A phenylalanine near the start of the target's chain offers a binder a broad, nonpolar ring to enclose. The target is a LysM domain-containing protein from a Xanthomonadales bacterium, and the design is a 90-residue minibinder with three helices.

Target sequence: MGIFDQIKNAFGGKTESEPEPEPNRVADDVQEPVGADSSANAGSETYTVQSGDTLWKISEQVYGDGSSYMKIFEANTGLLENPDQIFPGQELIIPRL

Starting binder: SPKSRKEIRRDIRIALYYLLSIVAAGESLRLALKYMNIIAEYIKDNGEEVLEIIEEIYERNKDHDEEHAELILDAKEWIEKEIEEVRAAN

The predicted pose of the binder on its target:
């Protein structure tokens, strides 16, 4: 059973219109503001994209955790159309987490 | 007015990357399910596009990290099941 099946089963395998919405407390079910605030990026460094990079690889290098790659995407939405559209030589803002 | 195919593909790709990030990080199960429902909505009218895009994400990332590649394959299998459910409902 894959992880996505397990997630679905954790909520009773229901699709929509659930009659018992007793969820875990969720701090926010919407992504934090994109286009990162300049003050939130205070002390942030830049990373120059290398040949063969993905945002996952960059996240591993700069945070030690590849799963944080969407934080990099969110900080660079003015430059990046989607998380796949990075090219060698681009300078990406690396937000502090 | 309806979004262009390019805009739909962009939105699907971003949503899939959010889902993969949330699950890989071990974040809230509720948040993961939220994005799974967003993807399931896309599948209702764009199942082939969603499947094509998750395959593109796999091809781009398969050689970098085996755990990440396995997660993407798990997501693809889930998407295939959702597509079958939509087809069975029609």
């Amino acid at each position: 059973m894959g992880i996505f099946d397990q997630i679905k089963n954790a909520f009773g395998g229901k699709t929509e219109s659930e009659p018992e919405p007793e969820p875990n407390r969720v701090a926010d079910d919407v992504q934090e503001p994109v286009g990162a605030d300049s003050s939130a990026n205070a002390g942030s460094e830049t990373y120059t994209v290398q040949s063969g990079d993905t945002l996952w690889k960059i996240s591993e290098q700069v945070y030690g955790d590849g799963s944080s790659y969407m934080k990099i995407f969110e900080a660079n939405t003015g430059l990046l159309e989607n998380p796949d559209q990075i090219f060698p030589g681009q300078e990406l803002i690396i937000p502090r987490l | 007015s309806p979004k262009s195919r390019k805009e739909i593909r962009r939105d699907i790709r971003i949503a899939l990357y959010y889902l993969l990030s949330i699950v890989a990080a071990g974040e809230s199960l509720r948040l993961a399910l939220k994005y799974m429902n967003i993807i399931a909505e896309y599948i209702k009218d764009n199942g082939e596009e969603v499947l094509e895009i998750i395959e593109e994400i796999y091809e781009r990332n398969k050689d970098h990290d085996e755990e990440h590649a396995e997660l993407i394959l798990d997501a693809k299998e889930w998407i295939e099941k959702e597509i079958e459910e939509v087809r069975a409902a029609n």

All structures and effects on binding here come from computer prediction, with no laboratory measurement behind them. That phenylalanine is the target's Phe4, and the site also includes its Trp56, Tyr69 and Asp84. Each mutant carries substitutions in the binder and is compared with the running best, initially the starting design, which stays in place unless a mutant improves on it.

## Positions 57 and 82

What happens if we change isoleucine 57 to threonine and glutamate 82 to asparagine? The pair is predicted to diminish binding sharply. Neutral Asn82 loses the glutamate's salt bridge to the target's Lys8, and Thr57 gives up a faint contact with the target's Asp84. The binder's Tyr17 also loses its hydrogen bond to that aspartate, so polar losses at both places may contribute.

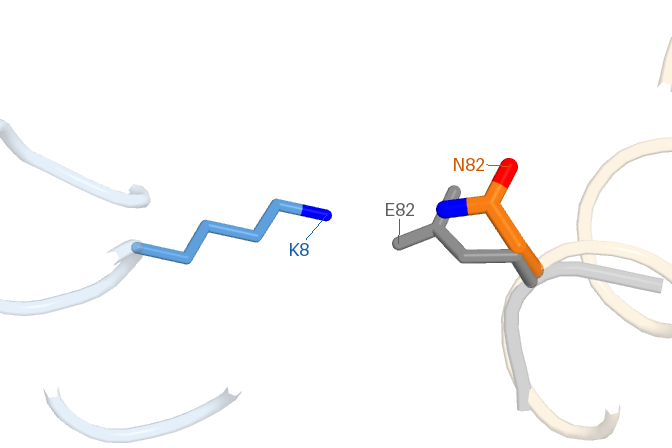
Glutamate 82 to asparagine beside the target's Lys8, with the old side chain gray, the new one orange and target residues blue. Only one of the repeated predictions is pictured each time, with dashes for its possible hydrogen bonds; the discussion ignores those that don't recur across predictions.

## Positions 24 and 36

Is there room to change alanine 24 to leucine and methionine 36 to phenylalanine? This mutant is computed to be unfavorable. Leu24 keeps the target's Trp56 and reaches its Ser67, while Phe36 keeps the target's Ile7 but trades Phe4 for Lys8. A rigid ring may fit beside Phe4 less easily than flexible methionine does.

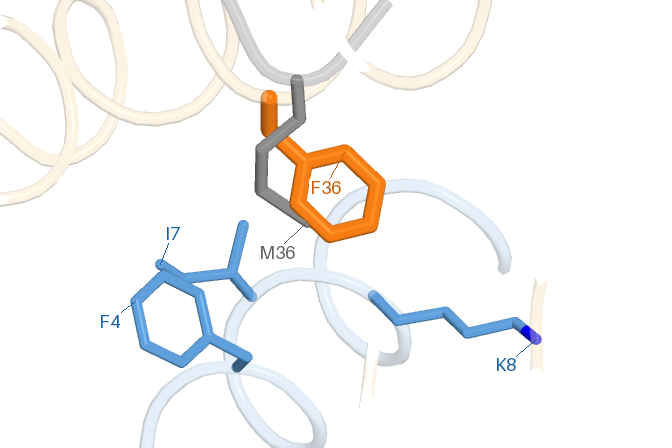
Methionine 36 to phenylalanine, with the target's Phe4, Ile7 and Lys8.

## Positions 14, 34 and 75

How about isoleucine 14 to valine, lysine 34 to glutamate and alanine 75 to proline? Together they are predicted to diminish binding greatly, and no reliable bound arrangement emerges. In the running best, Ile14 rests on the target's Phe73 and Ala75 on its Phe4, while Lys34 has no steady partner. Proline, lacking a backbone hydrogen to donate, may disrupt the third helix.

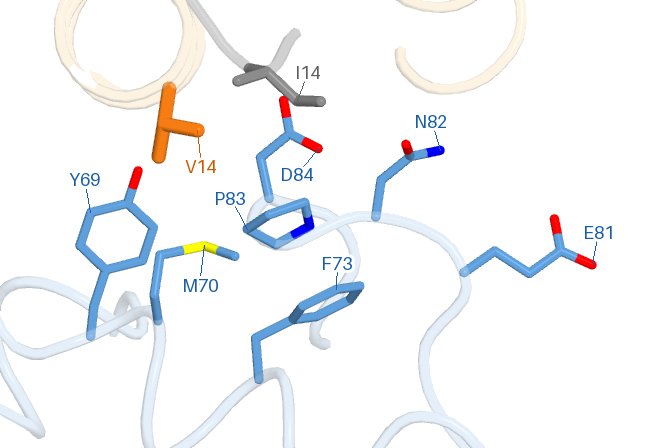
Isoleucine 14 to valine, near the target's Phe73, Asn82 and Pro83.

## Positions 18, 34 and 85

What follows from tyrosine 18 to tryptophan, lysine 34 to arginine and glutamate 85 to tyrosine? The combination is computed to be unfavorable. Trp18 still lies against the target's Met70 and Glu74, but the tyrosine's hydrogen bond to Glu74 is gone. Tyr85 forfeits a salt bridge to the target's Lys8, and position 34 stays unengaged. Either lost polar link could matter.

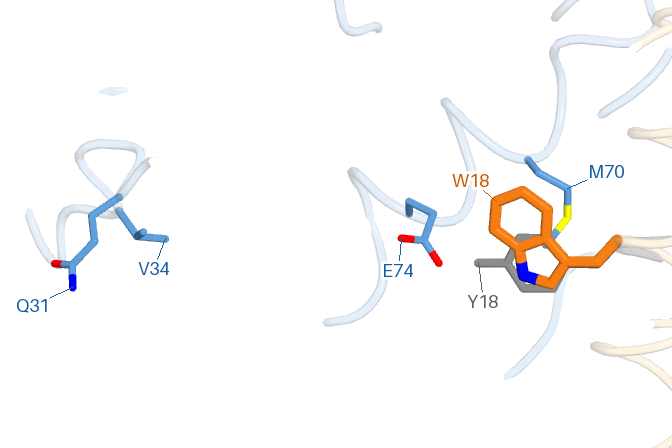
Tyrosine 18 to tryptophan, with the target's Met70 and Glu74.

## Positions 60 and 68

What do arginine 60 to lysine and histidine 68 to phenylalanine do? They are predicted to diminish binding severely, leaving no dependable model of the complex. Arg60 normally forms a salt bridge with the target's Asp84 and a hydrogen bond to its backbone, while His68 touches the target's Trp56. Lysine keeps the charge but may be unable to replace arginine's broad, hydrogen-bonding tip.

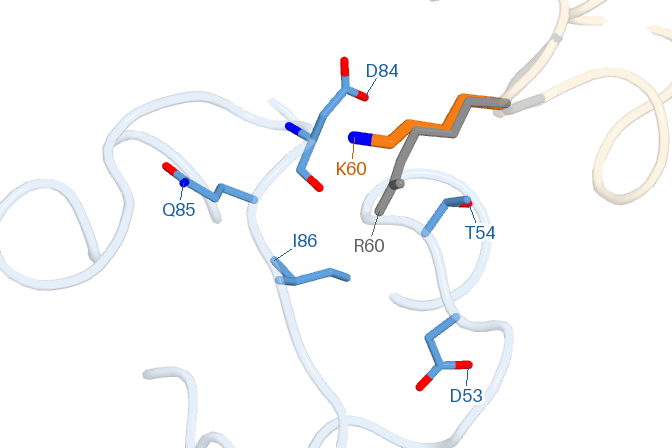
Arginine 60 to lysine, laid onto the earlier pose, near the target's Thr54 and Asp84.

## Positions 64 and 68

Can we change histidine 64 to aspartate and histidine 68 to methionine? The result is computed to be highly unfavorable, and the binder cannot be placed with confidence. The original rings meet the target's Thr54 and Trp56, respectively. Asp64 would add negative charge next to the binder's Asp65, already close to the target's Glu60, so repulsion is one possible cause.

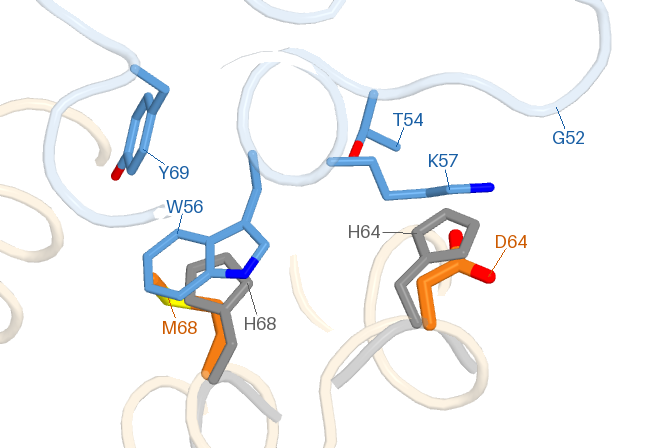
Histidine 64 to aspartate and histidine 68 to methionine, laid onto the earlier pose, with the target's Thr54, Trp56 and Lys57.

## Positions 65 and 74

Where do aspartate 65 to serine and aspartate 74 to glutamate take us? They are predicted to boost binding, and both enter the running best. Ser65 gives up contact with the target's Trp56 but removes a negative charge near its Glu60. The binder's longer Glu74 stays on the target's Phe4 and reaches its Ile3, hydrogen bonding to the backbone there. Relieved repulsion, added reach or both could explain the gain.

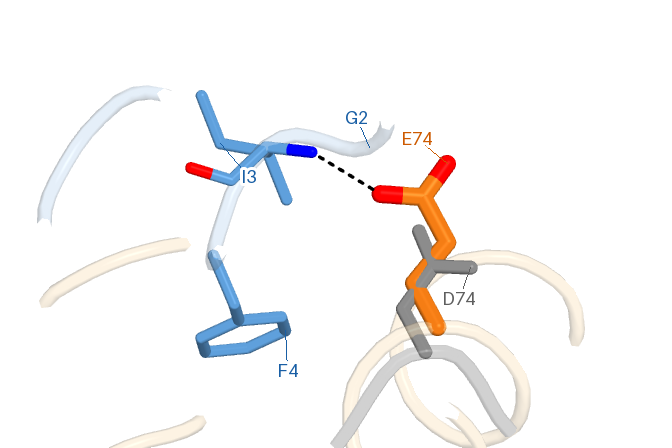
Aspartate 74 to glutamate, beside the target's Gly2, Ile3 and Phe4.

## Positions 20, 29 and 81

What comes of leucine 20 to serine, leucine 29 to glutamine and lysine 81 to arginine? This set is computed to be strongly unfavorable. Ser20 loses the leucine's contact with the target's Trp56 and only grazes its Tyr69. Gln29 keeps the target's Phe11 and adds Ile7, while Arg81 preserves the salt bridge to the target's Asp5. Lost nonpolar bulk at position 20 is a plausible cost.

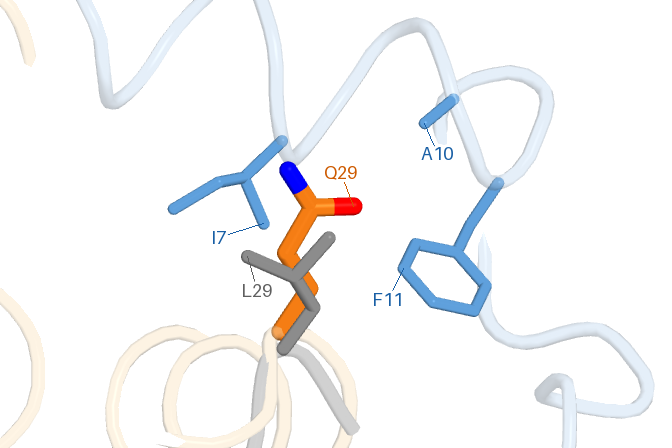
Leucine 29 to glutamine, with the target's Ile7, Ala10 and Phe11.

## Positions 13 and 41

How does the design take arginine 13 to glutamine and glutamate 41 to aspartate? Binding is predicted to diminish steeply. Gln13 hydrogen bonds to the target's Asn82 but loses the arginine's salt bridge to its Asp84. Position 41 makes no steady contact in either form, which suggests that a neutral hydrogen bond is a poor exchange for that charge pair.

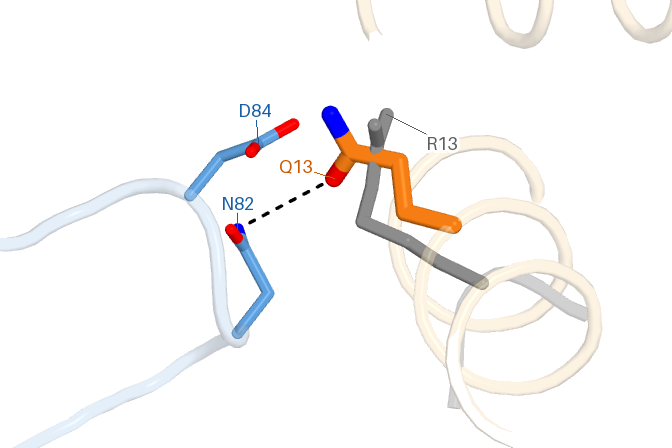
Glutamine in place of arginine 13, beside the target's Asn82 and Asp84.

## Positions 64 and 74

What if we combine histidine 64 to aspartate with glutamate 74 to aspartate? This mutant is computed to be favorable and becomes the running best. The pose shifts, and Asp64 exchanges the histidine's contact with the target's Lys57 for contacts with its Trp56 and Thr54, including a hydrogen bond to the threonine. The restored Asp74 lets go of the target's Ile3 but keeps Phe4. Asp64 fared badly earlier alongside Asp65 and Met68, so its effect may depend on its neighbors.

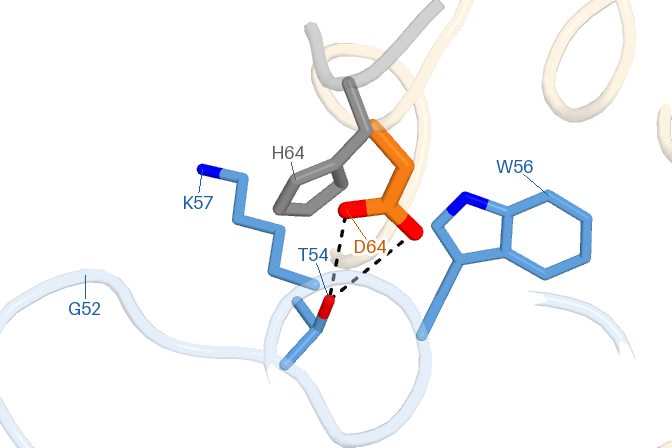
Histidine 64 to aspartate, with the target's Thr54, Trp56 and Lys57.

## Positions 21 and 33

Does the interface accommodate serine 21 to methionine and leucine 33 to phenylalanine? A large drop in binding is predicted. Met21 touches the target's Tyr69 and Met70 but loses the serine's hydrogen bonds to Tyr69 and the Ser67 backbone. Phe33 spreads from the target's Phe11 onto its Ile7, Lys8 and Gly12. The pose moves, suggesting that the extra bulk displaces a well-fitted arrangement.

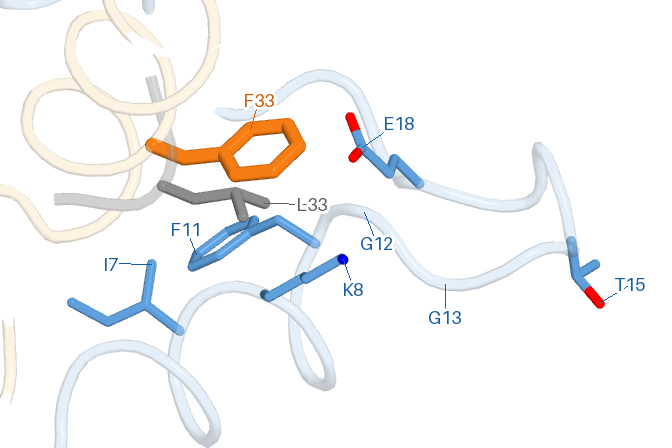
Leucine 33 to phenylalanine, among the target's Ile7, Lys8, Phe11 and Gly12.

## Positions 61 and 82

What is the effect of asparagine 61 to glutamine and glutamate 82 to lysine? It is computed to be very unfavorable. Gln61 merely moves a light touch from the target's Thr54 and Asp84 to its Trp56. Lys82 puts a positive charge beside the target's Lys8, and the salt bridges from both binder positions 82 and 85 disappear. As with Asn82 before, losing the acid is a likely cost.

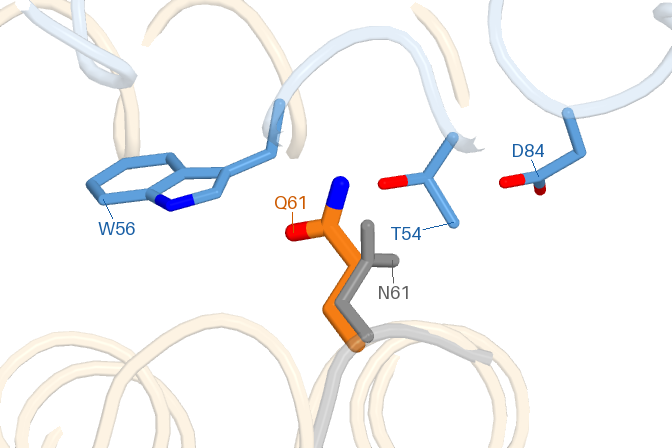
Asparagine 61 to glutamine, near the target's Thr54, Trp56 and Asp84.

## Positions 2 and 18

How do proline 2 to lysine and tyrosine 18 to arginine fare? They are predicted to diminish binding. Position 2 has no steady contact before or after. Arg18 keeps the target's Met70 and forms a salt bridge to its Glu74, replacing the tyrosine's packing and hydrogen bond there. Taken with the tryptophan mutant, this hints that the pairing of ring and hydroxyl suits the spot.

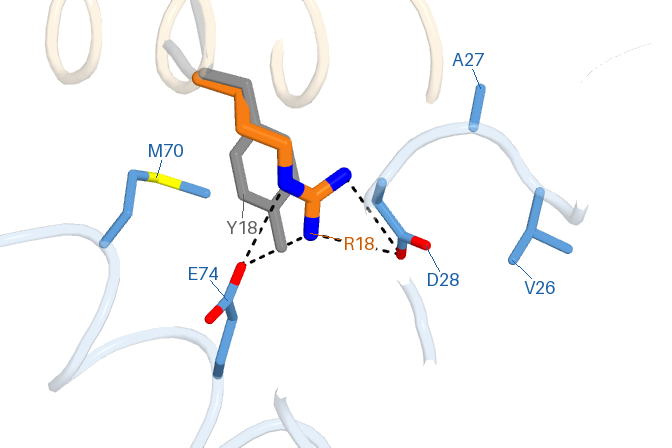
Tyrosine 18 to arginine, with the target's Met70 and Glu74.

## Positions 20 and 33

What should we expect from leucine 20 to phenylalanine and leucine 33 to methionine? The pair is computed to be unfavorable. Phe20 settles on the target's Phe4, which the leucine now only brushes, and Met33 extends from the target's Phe11 to its Ile7 and Lys8. These added contacts do not explain the decline.

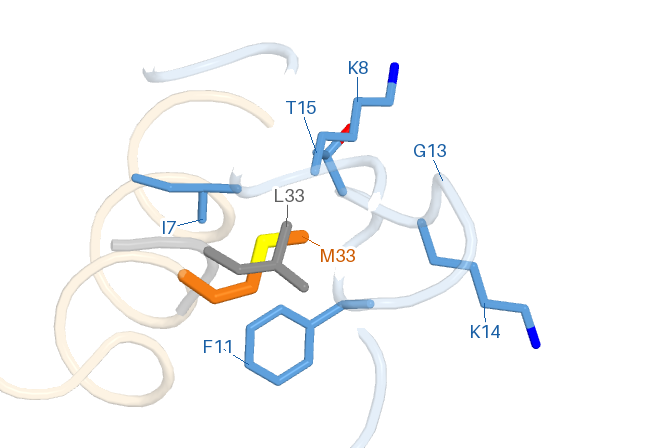
Leucine 33 to methionine, beside the target's Ile7, Lys8 and Phe11.

## Positions 29, 34 and 68

What happens with leucine 29 to glutamate, lysine 34 to tyrosine and histidine 68 to phenylalanine? The trio is predicted to boost binding and passes into the running best. Glu29 retains the target's Ile7 and Phe11, and Tyr34, like the lysine, finds no steady partner. Phe68 keeps the target's Trp56 and adds its Tyr69, while the binder's Asp64 gains the target's Lys57. Better aromatic packing may help, though no substitution is isolated. Phe68 also appeared in the mutant with Lys60, which now casts more suspicion on that lysine.

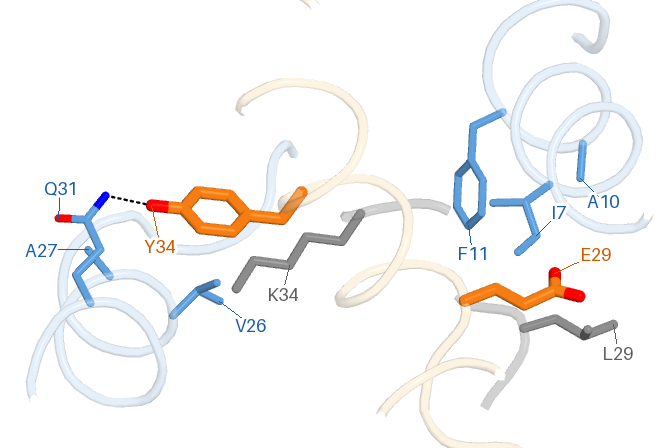
Leucine 29 to glutamate and lysine 34 to tyrosine, with the target's Ile7, Phe11, Val26 and Gln31.

## Positions 10, 20 and 64

What about arginine 10 to lysine, leucine 20 to histidine and aspartate 64 to tyrosine? These are computed to be deeply unfavorable, with no trustworthy pose. In the running best, Arg10 lies against the target's Glu81, Leu20 skims its Phe4 and Tyr69, and Asp64 hydrogen bonds to its Thr54. Tyrosine may be too large for the aspartate's place, but the cause remains uncertain.

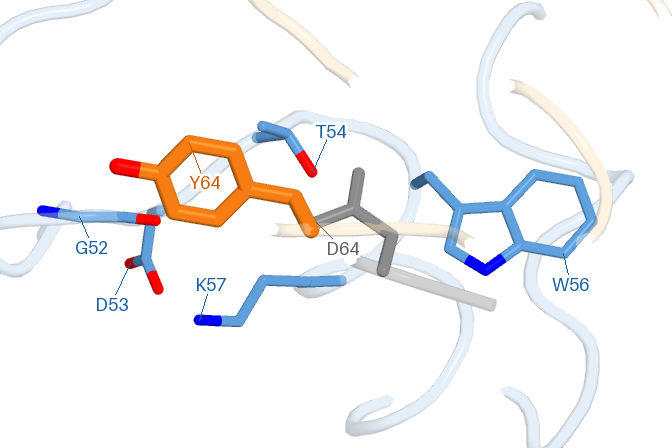
Aspartate 64 to tyrosine, laid onto the earlier pose, with the target's Thr54, Trp56 and Lys57.

## Positions 18, 23 and 60

How does the binder respond to tyrosine 18 to threonine, valine 23 to tyrosine and arginine 60 to glutamate? The mutant is predicted to diminish binding drastically. In a shifted pose, Thr18 leaves the target's Met70 and Glu74 for its Thr54, and Tyr23 adds the target's Ile7 to Ile3 and Phe4. The binder's Glu60 loses all the arginine's links to the target's Asp84, as might be expected when acid faces acid.

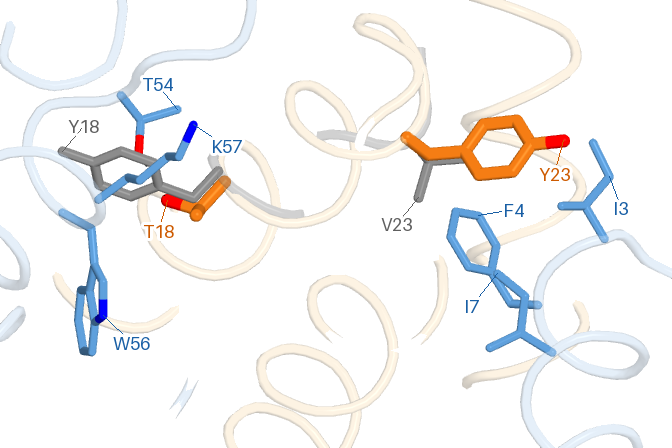
Tyrosine 18 to threonine and valine 23 to tyrosine, with the old binder laid onto the new pose, near the target's Ile3, Phe4, Ile7 and Thr54.

## What this target wants

The best design overall carries Glu29, Tyr34, Asp64, Ser65 and Phe68. It is predicted to bind far better than the start, with a confidently modelled interface.

Final binder: SPKSRKEIRRDIRIALYYLLSIVAAGESERLALYYMNIIAEYIKDNGEEVLEIIEEIYERNKDDSEEFAELILDAKEWIEKEIEEVRAAN

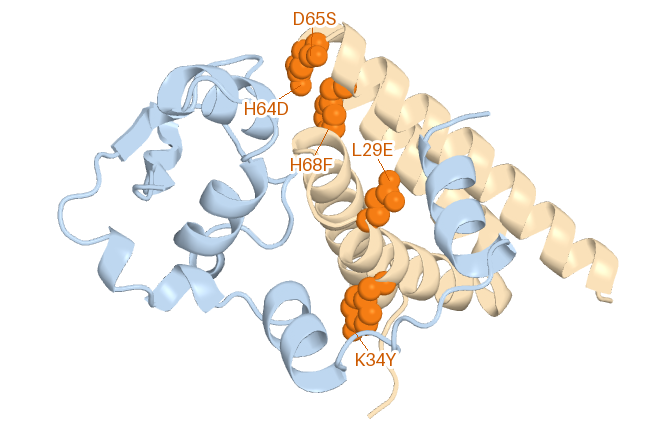
The final complex, with the target pale blue, the binder pale orange and side chains that differ from the start as orange spheres.

The predictions favor a largely nonpolar cradle for the target's Phe4, built from the binder's Leu19, Val23, Met36, Leu71, Ala75 and Trp78, with Leu33 covering the target's Phe11 and Ile14 its Phe73. Around the target's Trp56, they favor a small acid at binder position 64, neutral serine at 65 and an aromatic ring at 68, although these were only tested in combinations.

Elsewhere the models favor closely matched polar partners. The binder's Arg13, Arg60 and Tyr17 converge on the target's Asp84, Tyr18 hydrogen bonds to the target's Glu74, and small Ser21 to the target's Ser67 backbone. The binder's Glu82 and Glu85 pair with the target's Lys8, and Lys81 with its Asp5.

Judging from these grouped substitutions, the predictions argue against giving up either of those arginines or Tyr18, placing like charges near the target's Lys8 or Glu60, putting proline in the third helix, and adding bulk at binder positions 21, 33 or 36 simply to touch more of the target.